# Editing a nanobody against a Rieske domain-containing protein

The target is a Rieske domain-containing protein from *Microbacterium*.

Target sequence: MTLVARPETDRPETAAPAAGSASGWVRVCALSDLEVERGRAALLGGATQVALFLLTDGTVRAVSNYDPYGGANVLSRGIVGTKSLGNTATPSGNTPPGYSDDDGAREDVPTIASPLHKQAWDLRTGMVVETQGKDARDIPVFPVAVSDGDVYIKWDGARS

Starting nanobody, numbered sequentially along the chain: EVQLVESGGGVVQPGGSLRLSCAASGFTISSNIMYWYRQAAGIERELIASINFLGRTNYVKSVKGRFTISRDNSENTMYLQMNSLRAEDTGLYYCAKPEVFYADPEGGAYDSKDYWGQGTLVTVSS

Predicted structure:
Amino acid sequence: MTLVARPETDRPETAAPAAGSASGWVRVCALSDLEVERGRAALLGGATQVALFLLTDGTVRAVSNYDPYGGANVLSRGIVGTKSLGNTATPSGNTPPGYSDDDGAREDVPTIASPLHKQAWDLRTGMVVETQGKDARDIPVFPVAVSDGDVYIKWDGARS
Amino acid sequence: EVQLVESGGGVVQPGGSLRLSCAASGFTISSNIMYWYRQAAGIERELIASINFLGRTNYVKSVKGRFTISRDNSENTMYLQMNSLRAEDTGLYYCAKPEVFYADPEGGAYDSKDYWGQGTLVTVSS
């Protein structure tokens, strides 16, 4: 009687669908594990905390969970919002050209506000958009891929 | 194997209606963003409608209010209900999906393979 090991994917990075020439896509969760406008923390490599956000347009964003003003990993517990930044456009990956709402929805950016001191960042770029009177401190962002109901983050610490 | 098969095209008079279908196999429609494109003769394909994982729909201005995208998850099929058809709606209609949907802060530097159906022809005779 032989105990059969479960079938395994041989290389976790091969689950990263667009990593043909690029490093380290890591599967972090099912899309169904996310709730709209509720942050979820993920731990990569035992040390790097990422905050994931499913937005009302179906986009998933990933930023560092670390609040550089408050000095704690709390951004996943913050409040998702929007802020108008005028005509500052940030590409959305493989979104078809010319695809947008006619009301200029690309001009409104999704934000995350820290639960500690209410600084807020653009979820697409990590640029601070509300400093509460302090110096600017941006946060790291991570590319996200969704493939067949799975969420992947590009993270350089992922070994091949 | 991912496959998309459009059907429901035909010839209609201006002001008429058609309902297009996109039958999918090899993947689950409700887990993907899905697109409708159309292509008139001599013109590049244009995106006209989309539906995402949350069921949120978007339309280009030229079809908004006249076309309705929907899906039936039990039959793994997407639809395009086209009302108040005009001569300029004549063209080959495609459903499509990306293999991967990216949210990349640096922009679309990643290659993405799209899957397409063969298209269904809609002719609105004026």

All structures and outcomes described here are computed predictions, and none comes from an experiment.

## Step 1: N52→H

The edit N52→H, in the binder's CDR2 loop, is predicted to destabilize the complex. The original asparagine hydrogen-bonds to the backbone of target D57. Histidine can also form hydrogen bonds, but its ring may hold the polar atoms in unsuitable places. The variant has no reliable modelled placement to confirm this, and N52 stays.

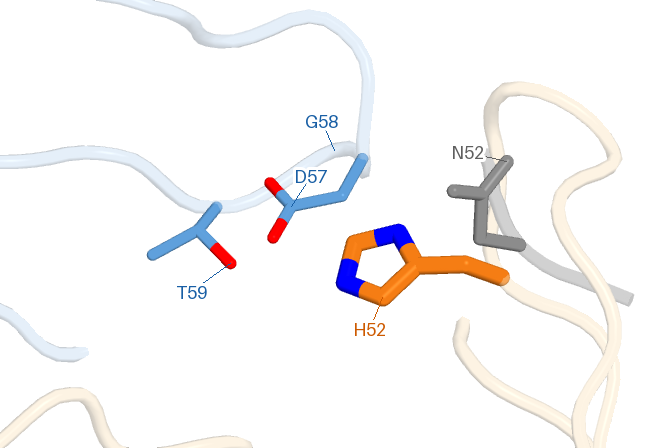
N52→H beside target D57, G58 and T59, with the old side chain in gray, the new one in orange and target residues in blue. The close-ups each come from a single predicted structure, whose polar contacts are dashed; the text counts only contacts that most of the models share.

## Step 2: L54→R

With L54→R in CDR2, predicted binding is far weaker. The binder's leucine rests against target V36, T56 and G58. Where the arginine variant sits is uncertain, but a long, charged side chain is probably costly to bury beside a valine. The edit is dropped.

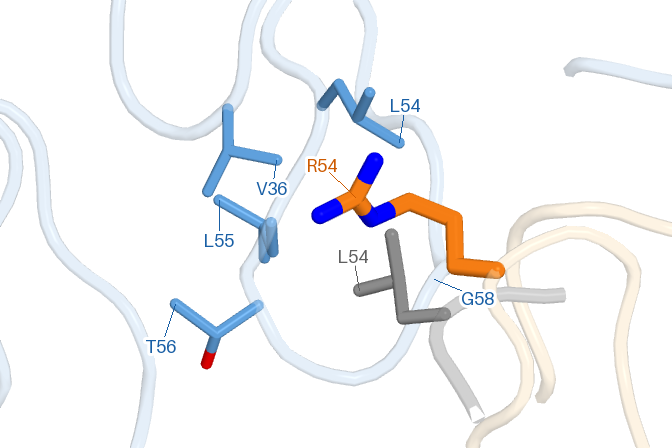
Binder edit L54→R with target V36, L54, L55, T56 and G58.

## Step 3: F53→S

Next door, F53→S is predicted to be harmful. The phenylalanine ring covers target L31 and G58. Serine is small and polar, so it likely leaves that surface uncovered, although the variant cannot be positioned with confidence. The starting sequence remains the best design so far.

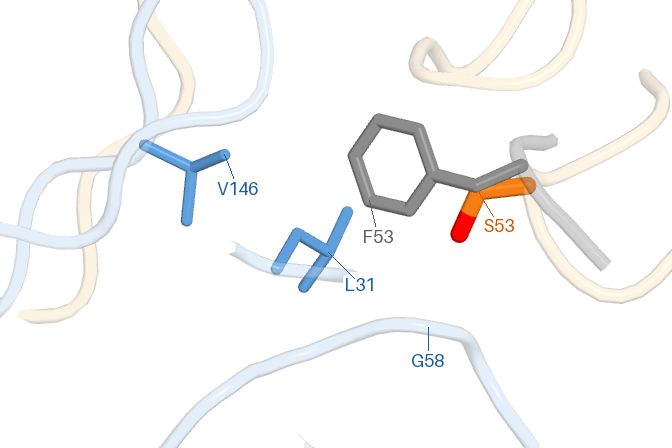
F53→S with target L31, G58 and V146.

## Step 4: L54→T

Predicted affinity falls with L54→T. Threonine is shorter and more polar than leucine and may not reach target V36, though its contacts here are uncertain. Taken with the arginine result, this suggests that the position needs a nonpolar side chain of about leucine's length. The binder keeps L54.

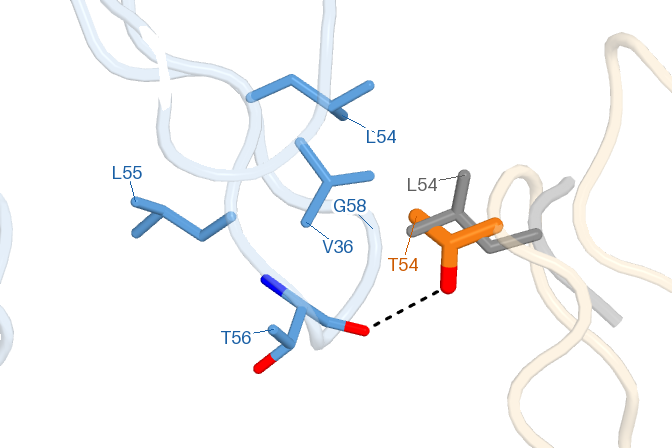
Binder edit L54→T with target V36, L54, L55, T56 and G58.

## Step 5: G107→Y

In CDR3, G107→Y is predicted to stabilize the complex. Glycine only grazes target P91, whereas tyrosine lies against target W25, P143 and K154. The binder shifts, and its A103 gains a backbone hydrogen bond to target R61, while binder F53, V100 and P105 give up some packing.

An aromatic ring suits tryptophan, proline and the carbon stretch of a lysine, and that added surface plausibly outweighs the losses. Y107 is carried forward.

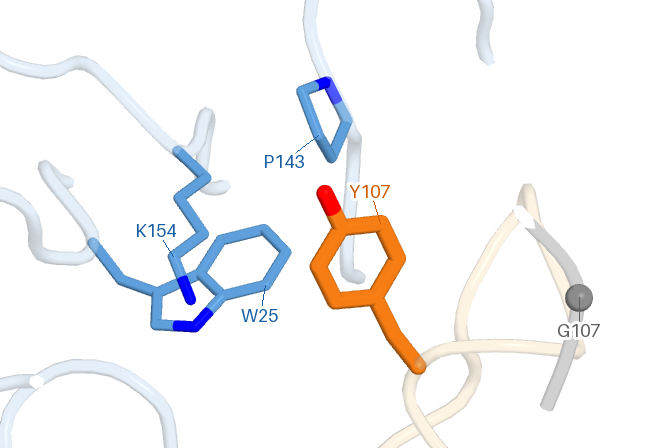
G107→Y with target W25, P143 and K154, the old binder overlaid on the new pose.

## Step 6: A103→F

Predicted affinity rises sharply with A103→F in CDR3. Alanine already touches target V144, and its backbone hydrogen-bonds to target R61 and the backbone of V144. Phenylalanine preserves all of this and extends the packing to target T59, V60 and V146. As the pose adjusts, binder F101 leaves target T59.

The likely lesson is that a small residue on an anchored backbone can leave nearby hydrophobic surface unused. F103 joins the best design so far.

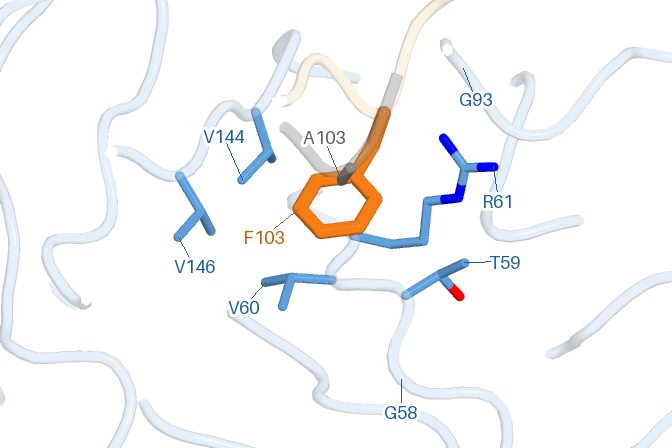
A103→F with target T59, V60, R61, V144 and V146.

## Step 7: S31→Y + F103→S

Together, S31→Y + F103→S are predicted to be deleterious. In CDR1, S31 makes a backbone-to-backbone hydrogen bond with target G149, which tyrosine replaces with simple packing. S103 keeps its backbone bonds and adds a hydrogen bond to the backbone of target V60, but the ring's packing disappears. The shifted binder also loses the bond from its R56 to the backbone of target T56.

Removing the ring is a plausible cost given step 6, but the edits are not tested separately. Neither is kept.

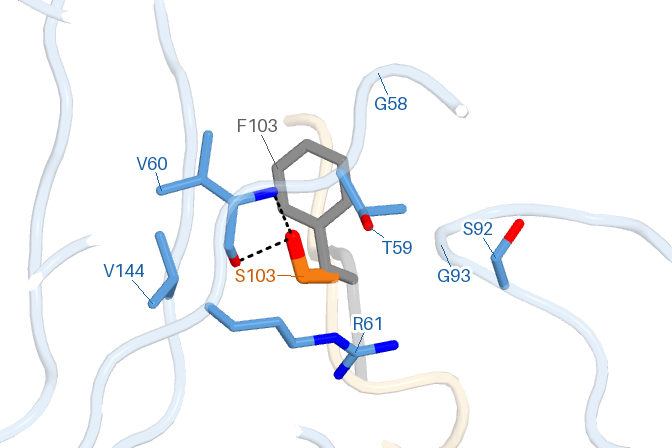
F103→S with target T59, V60, R61 and V144.

## Step 8: N32→H

Predicted binding is weaker after N32→H in CDR1. Asparagine hydrogen-bonds to target D148, while histidine merely leans against it. Covering an acidic group without offering it a hydrogen bond tends to be unfavorable, which may explain the result. N32 stays.

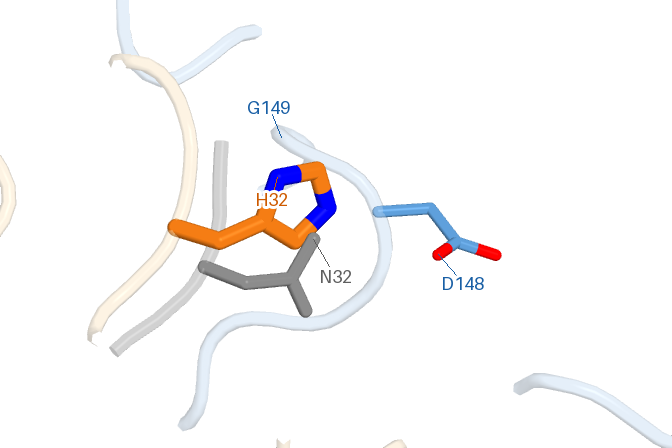
N32→H with target D148 and G149.

## Step 9: P105→W

The CDR3 edit P105→W is predicted to be neutral. Proline has no consistent target partner in the best design so far, and tryptophan only brushes target G93. Extra bulk seems to bring little when it has no surface to settle on, so P105 is retained.

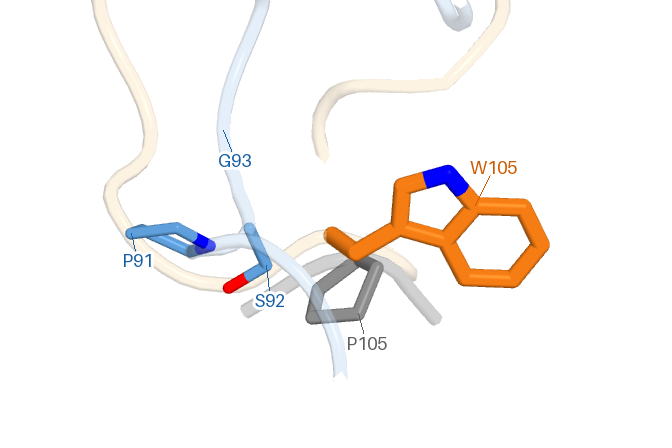
P105→W with target P91, S92 and G93.

## Step 10: S31→G + L54→Y + G108→A

The combination S31→G + L54→Y + G108→A is predicted to destabilize the complex. G31 preserves the backbone bond with target G149, and A108 in CDR3 firms up a faint contact with target N94. Y54, however, keeps target G58 but loses V36, and in the altered pose binder R56 no longer bonds to the backbone of target T56.

These CDR2 losses fit a preference for leucine, although the other edits may contribute. The set is discarded.

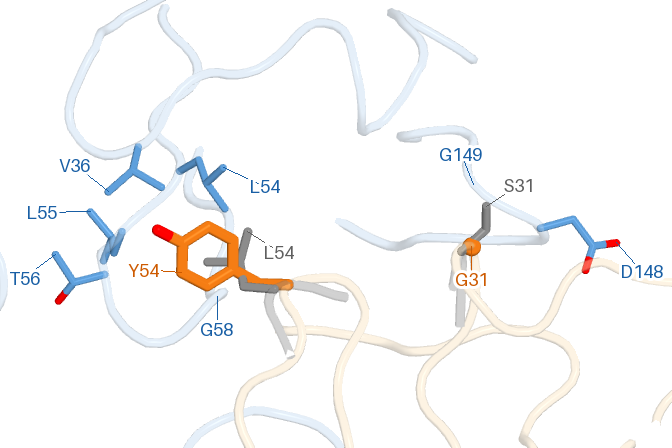
Binder edits L54→Y + S31→G with target V36, T56, G58, D148 and G149.

## Step 11: L54→T + D104→I + P105→Q

Predicted affinity falls steeply with L54→T + D104→I + P105→Q. Threonine still meets target G58 but trades target V36 for the target's own L54. In CDR3, I104 touches target P143 as the aspartate does, and Q105 finds target T90. The binder moves, bringing its L47 and S50 against target Y99.

L54→T is already unfavorable alone, but the contacts do not explain the larger drop here. None of these edits is kept.

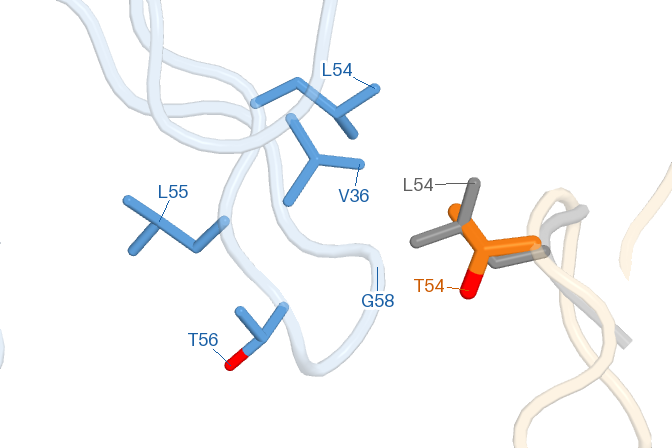
Binder edit L54→T with target V36, L54, L55, T56 and G58.

## Step 12: F53→W + V100→I + D111→P

As a group, F53→W + V100→I + D111→P are predicted to be beneficial. In a shifted pose, W53 retains the phenylalanine's contacts with target L31 and V146, reaches target G58 and hydrogen-bonds to its backbone. In CDR3, I100 gives up valine's packing against target P17 and only skims A145, V146 and S147. D111 grazes target A19, while P111 has no lasting contact.

Tryptophan offers both a broad ring and an NH donor, an attractive explanation that no variant isolates. All three edits are carried forward.

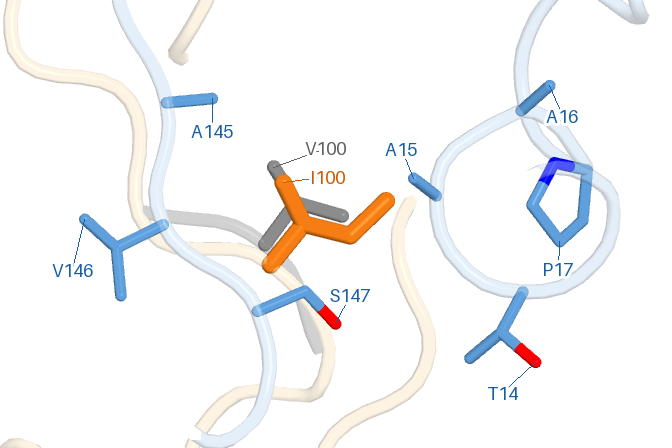
V100→I with target P17, A145, V146 and S147.

## Step 13: Y102→N + F103→Y

In CDR3, Y102→N + F103→Y is predicted to be very harmful. Y102 lies against target W25 and A145, whereas asparagine makes only glancing contacts. Y103 touches target T59 and makes a backbone bond to R61, but loses the packing against target V60, V144, A145 and V146 and the backbone pairing with V144.

The pose changes, and binder K97 gains a salt bridge to target D148. Meanwhile, binder D104 loses its bonds to target R61 and V144, and binder Y107 leaves target W25. Removing one ring and adding a hydroxyl to another in nonpolar surroundings could both be costly. Neither edit is kept.

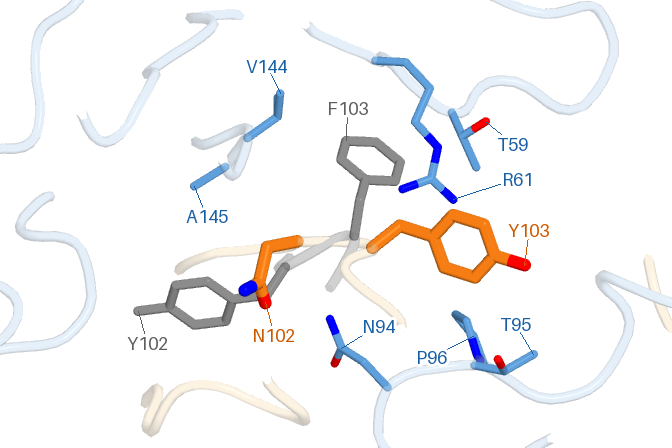
F103→Y + Y102→N with target T59, R61, N94, V144 and A145.

## Step 14: N52→R + F103→K

Predicted binding is much weaker with N52→R + F103→K. These edits remove the asparagine that bonds to the backbone of target D57 and the ring that sits among target V60, V144 and V146. No dependable pose emerges, but long, positive side chains presumably make poor substitutes for a compact amide and a hydrophobic ring. The best design so far is unchanged.

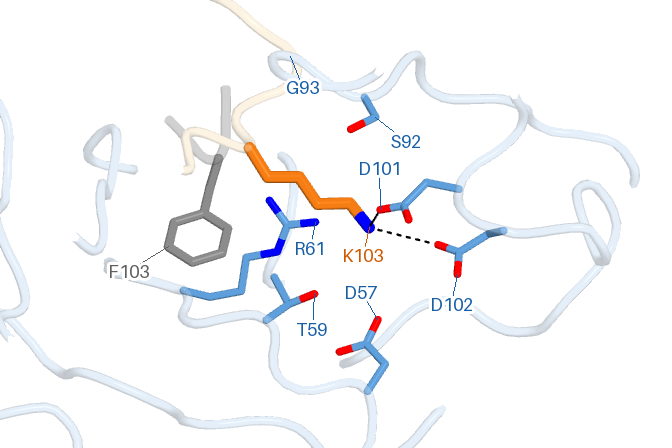
F103→K with target D57, T59, R61, S92 and G93.

## Step 15: I100→Y + D114→F

The CDR3 pair I100→Y + D114→F is predicted to be helpful. Y100 replaces isoleucine's faint contacts with packing against target A16, P17 and S147. F114 meets target P7, where aspartate has no steady partner.

As the pose shifts, binder I33 reaches target L3, framework Y37 reaches target P7, and binder S31 reaches target D148. Binder F103 loses target A145, and binder D104 loses target R61 and P143. Aromatic rings pack well against prolines, so either edit may help to hold the target's N-terminal stretch. Both are carried forward.

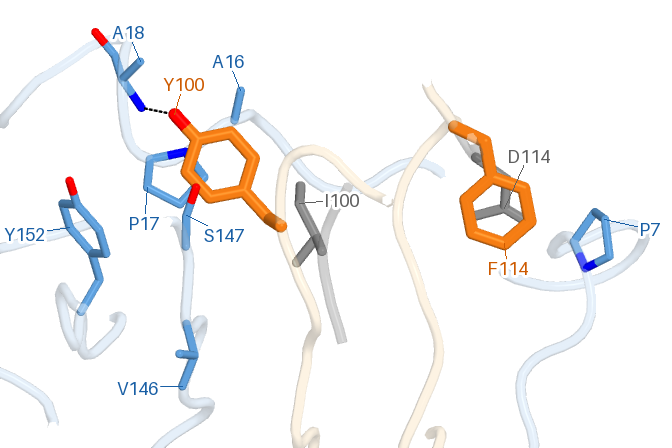
I100→Y + D114→F with target P7, A16, P17 and S147.

## Step 16: A109→W

With A109→W in CDR3, predicted affinity falls. Alanine scarcely meets target L3 and R11. Tryptophan lies along target G93, T95, P96 and P97 and hydrogen-bonds to the backbones of G93 and T95. Binder T28 and N58 gain contacts too.

However, the accompanying shift separates binder I33, Y37 and L47 from target L3, P7 and V4, respectively. A good local fit may therefore cost more elsewhere than it earns. A109 stays.

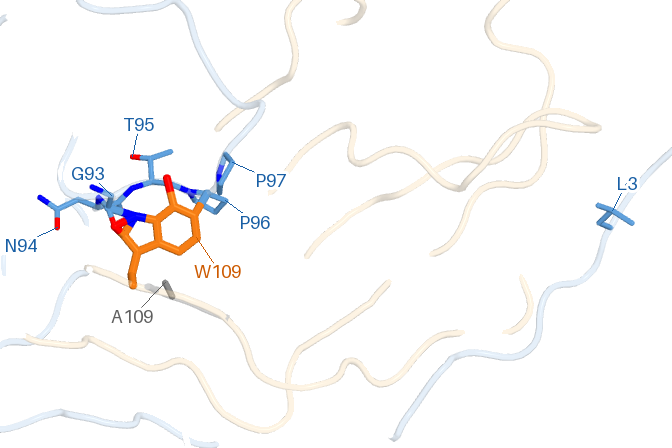
A109→W with target L3, G93, T95, P96 and P97.

## Step 17: Y100→Q + F101→H + P105→D

The CDR3 edits Y100→Q + F101→H + P105→D are predicted to destabilize the complex severely. Q100 loses the packing against target A16 and P17. H101 keeps the backbone pairing with target V146 but leaves L3. Of proline's partners, target V141, F142 and P143, D105 retains only V141.

In the new pose, binder D104 regains target P143, but binder S31, I33 and Y37 lose contacts. Making several packing residues more polar probably erodes the interface, though their individual shares are unknown. The set is dropped.

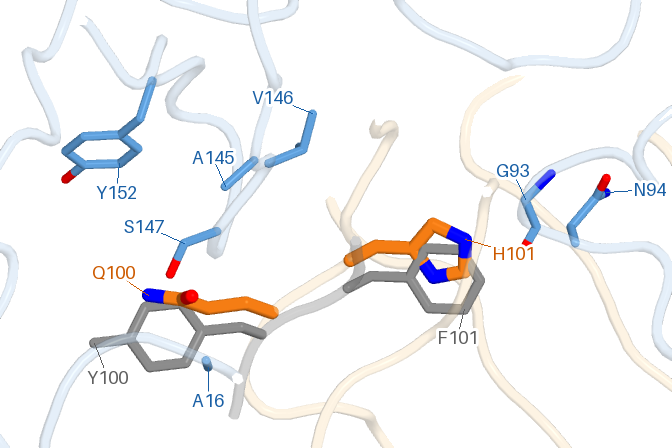
Y100→Q + F101→H with target A16, A145, V146 and S147.

## Step 18: A109→E

Predicted binding is essentially unchanged by A109→E. Glutamate replaces alanine's light contacts with a salt bridge to target R61. Target L3 meanwhile exchanges binder I33, N52 and F101 for binder L47 and N58. The charge attraction may be offset by this rearrangement or by the cost of shedding water, and A109 is retained.

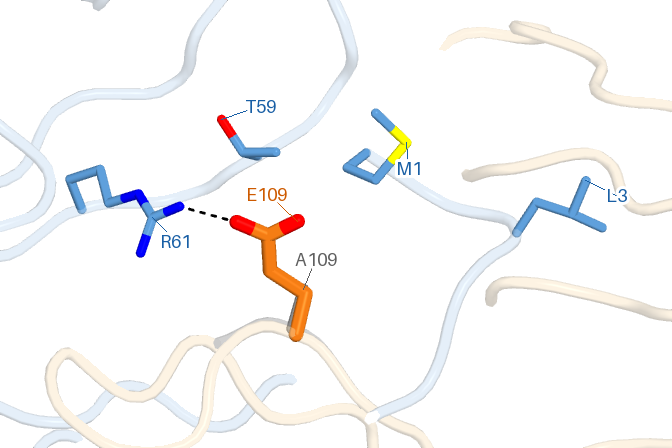
A109→E with target M1, L3, T59 and R61.

## The final design: F53→W + V100→Y + A103→F + G107→Y + D111→P + D114→F

The best design overall comes from step 15, and its predicted binding is far stronger than that of the start.

Final sequence: EVQLVESGGGVVQPGGSLRLSCAASGFTISSNIMYWYRQAAGIERELIASINWLGRTNYVKSVKGRFTISRDNSENTMYLQMNSLRAEDTGLYYCAKPEYFYFDPEYGAYPSKFYWGQGTLVTVSS

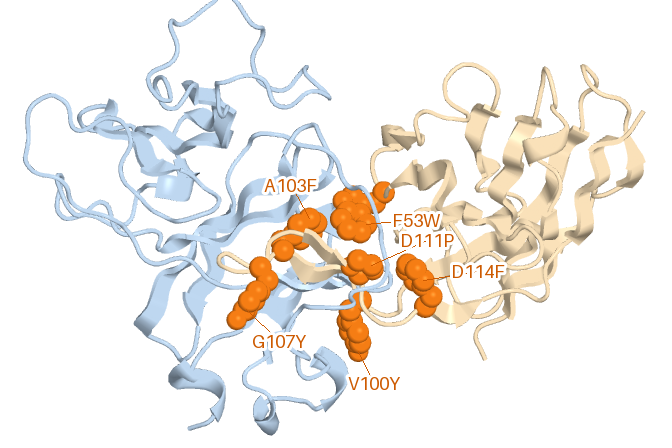
The whole final complex, with the target in pale blue, the binder in pale orange and side chains that differ from the start as orange spheres.

## What this target wants from a binder

The predictions favor a CDR3 whose backbone pairs with the target's strand at V144 and V146, through binder positions 103 and 101. Phenylalanine at 103 gives the clearest single gain, covering target T59, V60, V144 and V146. Around it, the favored design uses rings: Y102 against target W25, Y100 against target P17 and F114 against target P7. Binder Y107 is also favored, though its partners vary with the pose and end as target R11 and P12.

In CDR2, the predictions favor an aromatic residue at 53 beside target L31 and leucine at 54 beside target V36. Asparagines at binder 32 and 52 supply hydrogen bonds to target D148 and the backbone of target D57, and histidine is a poorer choice at both.

The predictions argue against polar or charged replacements at binder 53 and 54, and, from combined edits only, at 100 to 103. They also give no reward for tryptophan at 105 or glutamate at 109, and they disfavor tryptophan at 109, whose new contacts come with a loss of packing along the target's N-terminal stretch.